Engineer: What surface does the binder cover on this radical SAM protein from Candidatus Margulisiibacteriota?

The target sequence is MNTIAYIIKNNLYLNITNSCSNDCTFCIRQKPHAFNDEFELWLDHEPSEVEILTSIKQPETFDEIVFCGYGEPLTRLAMVKSVAKYLKNKGCMIRVDTNGTSNLIHKKNIVPELVGLVDTVSISLNAHNAELYSELCCPKFGIKTFEEVLKFARLCKKLLPRTQLTVVEFPKVDIPACQKIADDIGVTLKIRRYYEEDYAGFK

The starting nanobody is QVQLQESGGGLVQAGGSLRLSCAASGSLSRFNIVGWYRQAPGKQRELVAVIVNRVIDYADSVKGRFTISRDNAKNTVYLQMDSLRPEDTAVYYCNAGHLFIPFLQYWGQGTQVTVSS

Analyst: It covers a largely hydrophobic surface that includes target L136, V168, F170, P171 and Y194, along with the charged E135 and K172. The binder's CDR3 also reaches target G69 and Y70. Numbering runs sequentially along each chain, not by an antibody scheme. All structures and effects on binding here are computed predictions, not measurements.

Engineer: What do R30G in CDR1 and Q105R in CDR3 do?

Analyst: The pair is predicted to be neutral, so the starting design remains the baseline. Glycine gives up packing and a hydrogen bond at target H33. R105 still holds target Y194 and trades a hydrogen bond to E197 for a salt bridge with D198. The gain may offset the losses.

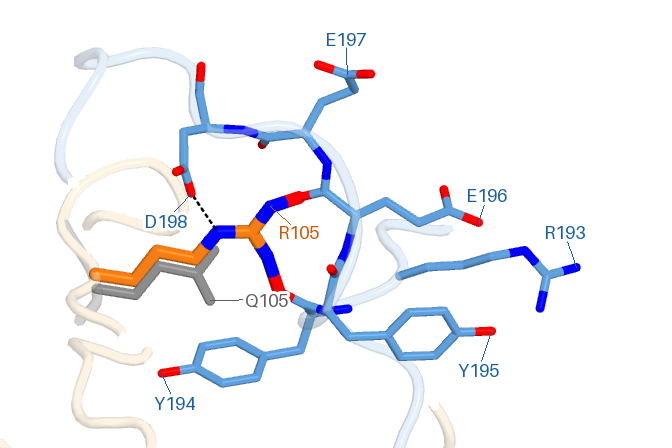
Q105R near target Y194, E197 and D198, with the old side chain gray, the new one orange and target residues blue. These views use one predicted model apiece and draw its polar contacts as dashes; the text counts only contacts that most of the models share.

Engineer: And H98N with I101L, both in CDR3?

Analyst: This variant ranks better and becomes the baseline. Position 98 loses its backbone hydrogen bond to target Y194, while binder N95 gains a hydrogen bond to that tyrosine. L101 lies against target G69 and Y70 as isoleucine does. The new bond may help, but some packing disappears elsewhere, and neither swap can be credited alone.

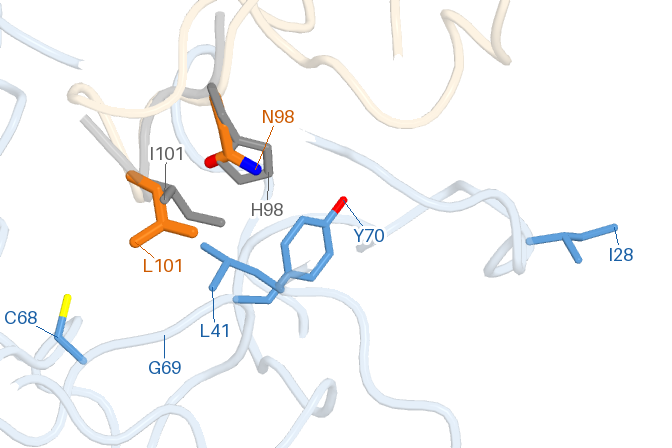
I101L and H98N, with target L41, G69 and Y70.

Engineer: How about F100Y and L104S in the same loop?

Analyst: The modelled interface deteriorates. Y100 keeps target N22 but loses C137, and position 104 moves from target L41 to F202. Binder L99 also loses target L136. Both swaps add a hydroxyl, which may suit these nonpolar contacts poorly.

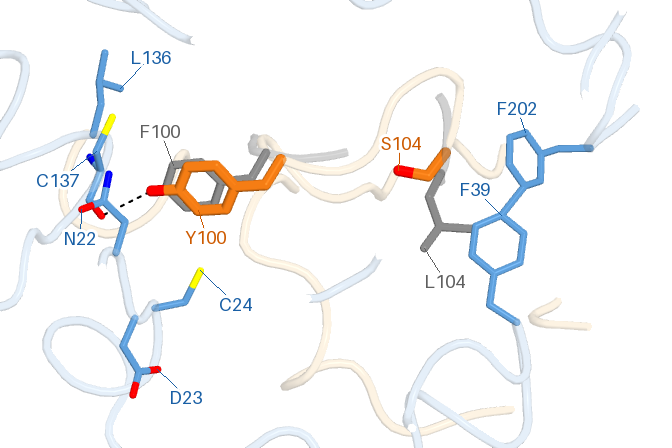
F100Y and L104S, with target N22, C137 and F202.

Engineer: What happens with L99G and L104I in CDR3?

Analyst: Predicted affinity falls sharply. In the baseline, L99 nestles against target N126, L136 and V168, and L104 against target L41. The variant cannot be placed reliably, so its contacts are unknown. Glycine removes a hydrophobic side chain and can loosen the loop, a plausible cause.

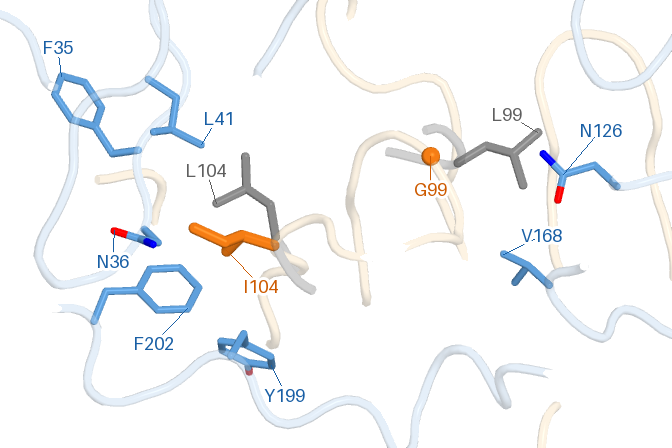
L99G and L104I laid onto the earlier design's pose, near target L41, N126 and V168.

Engineer: And R54I in CDR2, together with Q105M?

Analyst: That ranks worse. I54 still touches target E135 but loses the backbone hydrogen bond to it and the contact with C138. M105 rests on target Y194 but cannot donate glutamine's hydrogen bond. Nonpolar packing seems a poor replacement for these bonds.

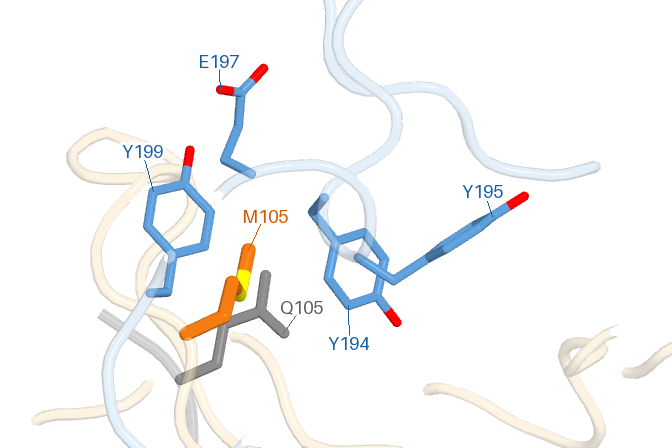
Q105M beside target Y194, Y195 and E197.

Engineer: What about V52F in CDR2 and Y106V in CDR3?

Analyst: They are predicted to be strongly deleterious. V52 sits against target L136 and F170, while Y106 touches target F35 and bonds to its backbone. No dependable pose emerges for the variant, so crowding by the larger phenylalanine is only a guess.

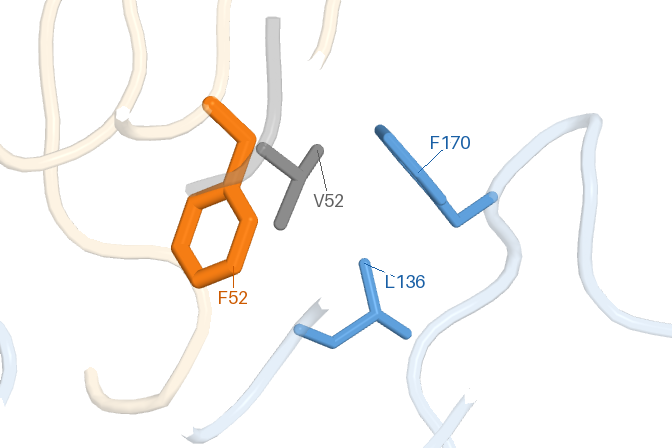
V52F with target L136 and F170.

Engineer: How do F100L and F103K fare in CDR3?

Analyst: The variant ranks far worse. F100 packs against target N22 and C137, whereas leucine only grazes C20 and Y70. F103 lies among target Y6, I8 and F202, whereas lysine ends up near target K9. Lost aromatic packing and repulsion between positive charges could both contribute.

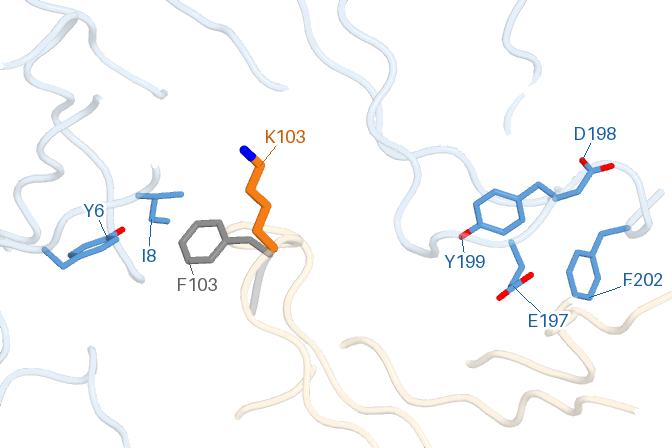
F103K with target Y6, I8 and F202.

Engineer: And I33L in CDR1 with V52T?

Analyst: These are predicted to destabilize the complex greatly. Both original residues touch target F170, with I33 also on Y194 and V52 on L136. The variant's placement is too uncertain to give contacts, but this hydrophobic patch may be sensitive to altered branching or added polarity.

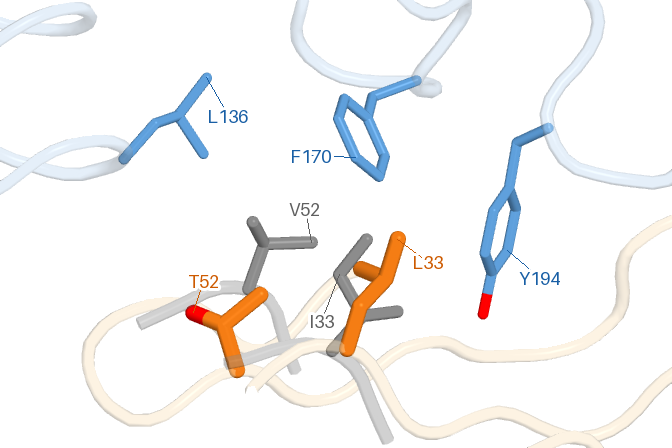
I33L and V52T, with target L136, F170 and Y194.

Engineer: What if I33V is paired with N53D in CDR2?

Analyst: Predicted affinity falls steeply. N53 contacts target L136 and C138 and bonds to the L136 backbone. Aspartate's charged side chain cannot donate such a bond, and valine has less reach toward target F170 and Y194. Without a reliable pose, both explanations remain inferences.

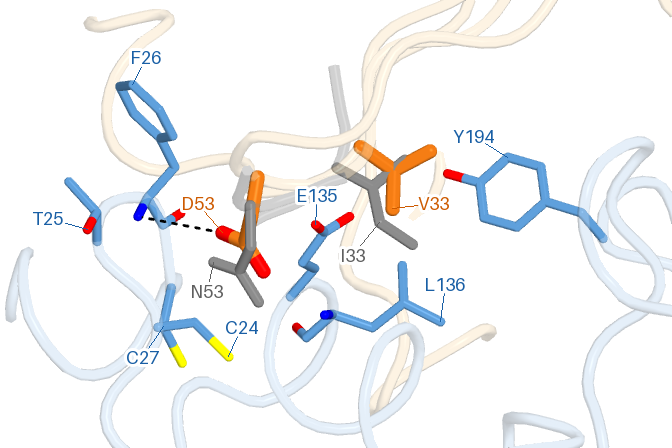
N53D and I33V, with target C24, L136 and Y194.

Engineer: What comes of S27L in CDR1 and Y106S?

Analyst: The ranking is about the same, and the baseline stays. Position 27 merely brushes the target either way. S106 loses the packing and hydrogen bond at target F35, which suggests that this contact is dispensable.

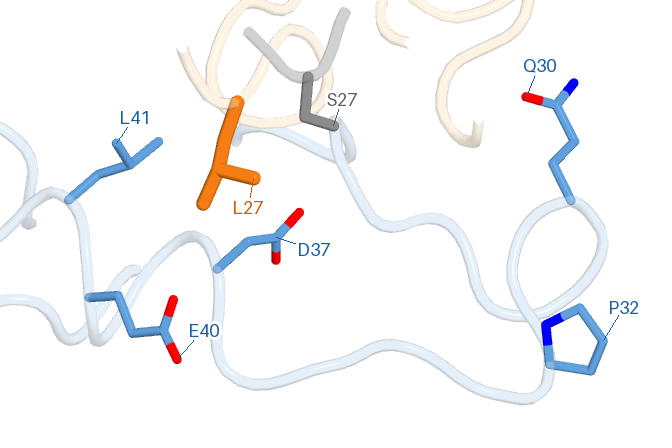
S27L near target Q30, P32 and D37.

Engineer: And L101T with Y106F?

Analyst: They are predicted to be neutral and are not kept. T101 retains target G69 but loses Y70, and F106 touches target A34 instead of bonding to F35. New contacts from binder framework residues Y37 and R45 to target Y194 and Y195 may compensate.

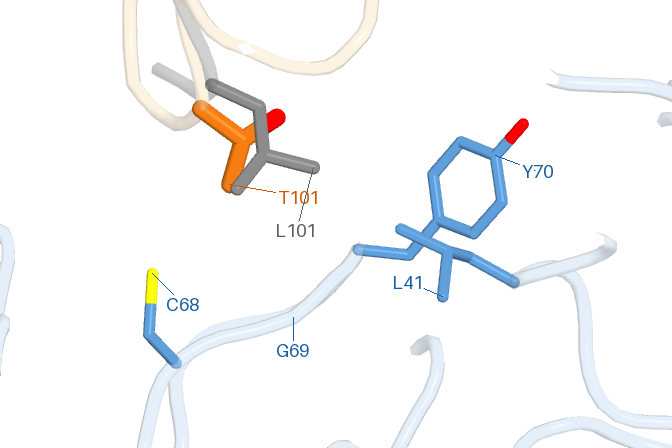
L101T beside target L41, G69 and Y70.

Engineer: What do N53G and D57S do in CDR2?

Analyst: The modelled interface improves, and both swaps join the baseline. G53 and S57 give up hydrogen bonds to target L136 and K172, respectively, but binder R54 gains a salt bridge with target E135. The smaller residues may let the loop settle so that those charges meet.

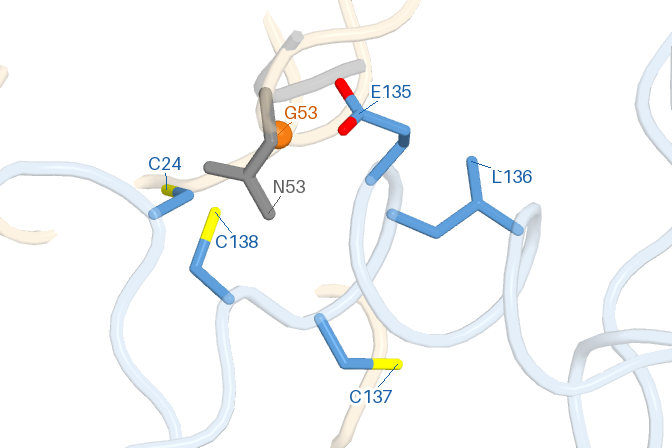
N53G with target E135, L136 and C138.

Engineer: How about R54S and L104E?

Analyst: That variant ranks far worse. S54 keeps the backbone bond to target E135 but loses the salt bridge, the bond to S134 and the packing on C138. E104 gains contacts with target L41 and Y70, where leucine now has no lasting partner. Losing arginine, or placing a charge beside nonpolar groups, may outweigh that gain.

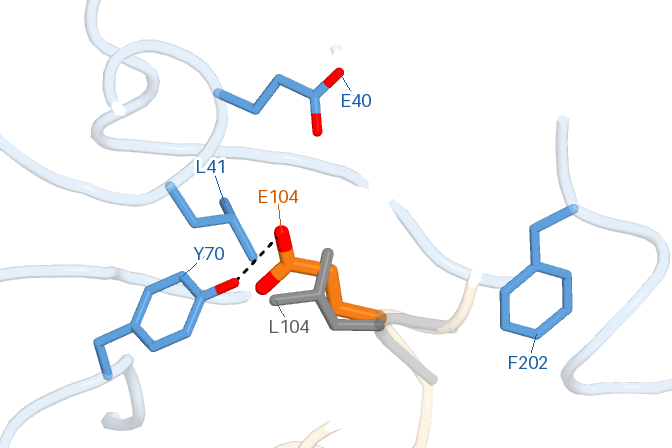
L104E near target E40, L41 and Y70.

Engineer: And R54Y with S57F?

Analyst: Predicted affinity falls. F57 spreads across target L136, F170, P171 and K172, but Y54 cannot form the salt bridge, and binder I56 loses its backbone bond to target K172. The extra packing apparently fails to repay those polar losses.

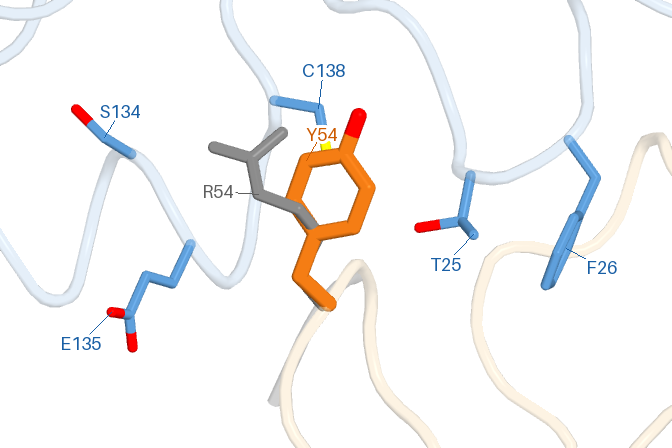
R54Y with target S134, E135 and C138.

Engineer: What about S29Q in CDR1 and L99Y?

Analyst: The modelled interface deteriorates badly. Position 29 skims target C27 before and after. L99 fits among target N126, L136, V168 and F170, but tyrosine keeps only V168, and the binder shifts. The ring is probably too bulky for the site.

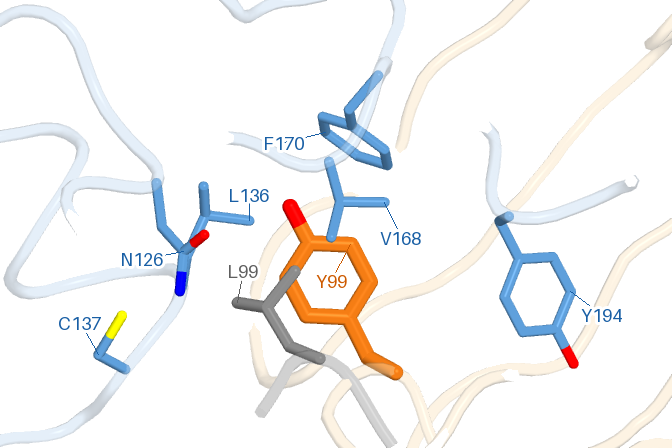
L99Y among target N126, L136, V168 and F170.

Engineer: And R30G with L99F?

Analyst: The pair is predicted to be strongly deleterious. G30 loses arginine's current contacts with target F39 and W42. F99 keeps most of leucine's partners, but the pose moves and both it and binder I33 lose target F170. Since R30G also appears in a neutral variant, suspicion leans toward the ring, though the baseline differs.

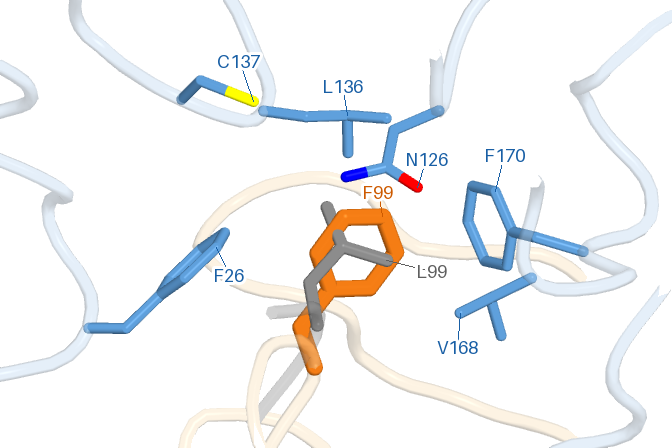
L99F among target N126, L136, V168 and F170.

Engineer: What follows from I56N in CDR2 and N95T in the framework?

Analyst: Predicted affinity rises greatly, making this the baseline. N56 keeps the backbone bond to target K172, and T95 keeps both packing and a hydrogen bond at target Y194. Binder W107 now touches that tyrosine, a backbone bond to it passes from binder G97 to A96, and R54 reaches target C27. Threonine favors strands and may steady this region, but the contacts do not fully explain so large a gain.

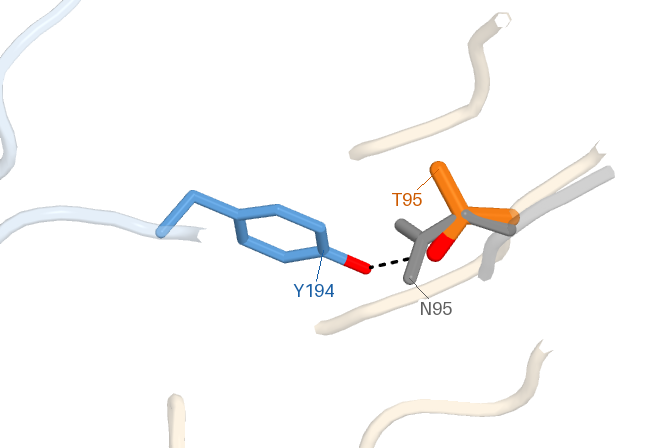
N95T beside target Y194.

Engineer: And N56L with G97V in CDR3?

Analyst: This ranks far worse. In the baseline, N56 bonds through its backbone to target K172, and G97 lightly touches target Y194. The variant has no trustworthy pose. Valine might crowd the tyrosine or restrict a backbone shape that glycine allows.

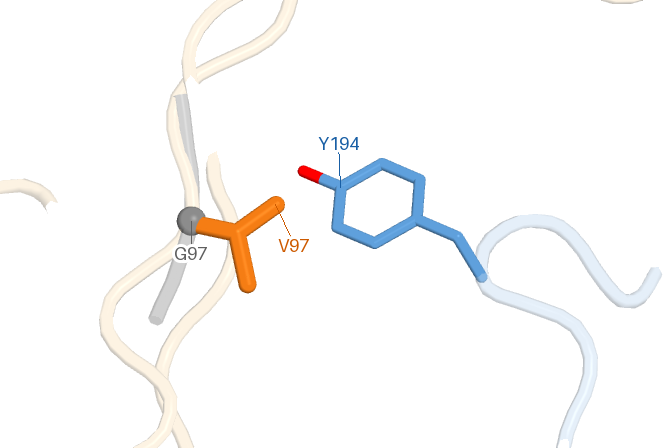
G97V laid onto the earlier design's pose, beside target Y194.

Engineer: Which design comes out best overall?

Analyst: The one carrying H98N, I101L, N53G, D57S, I56N and N95T. It ranks far better than the start, and its interface is predicted with confidence.

Its sequence is QVQLQESGGGLVQAGGSLRLSCAASGSLSRFNIVGWYRQAPGKQRELVAVIVGRVNSYADSVKGRFTISRDNAKNTVYLQMDSLRPEDTAVYYCTAGNLFLPFLQYWGQGTQVTVSS

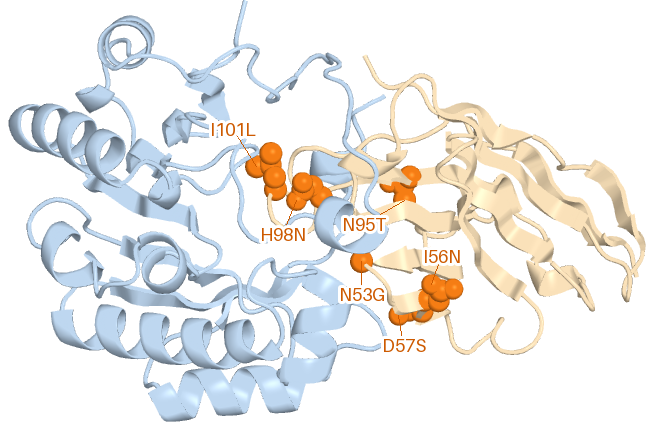
The whole final complex, with the target pale blue, the binder pale orange and side chains that differ from the start as orange spheres.

Engineer: So what does this target want from a binder?

Analyst: The predictions favor aliphatic side chains of the right size on the target's L136, V168 and F170 patch, supplied by binder I33, V52 and L99. They favor phenylalanines at binder 100 and 103, against target N22 and C137 and around target I8, respectively. Target Y194 is best surrounded by packing and hydrogen bonds from binder T95, A96, Q105 and W107. In CDR2, they favor R54 paired with target E135, small residues at 53 and 57, and N56 with its backbone bonded to target K172.

Binder positions 27 and 101 look more tolerant, and 106 accepts serine or phenylalanine. The predictions argue against glycine or aromatic rings at 99, lysine at 103, replacing R54, reshaping 33 or 52, and adding bulk at 97. Because the swaps come in pairs, each single-position preference remains an inference.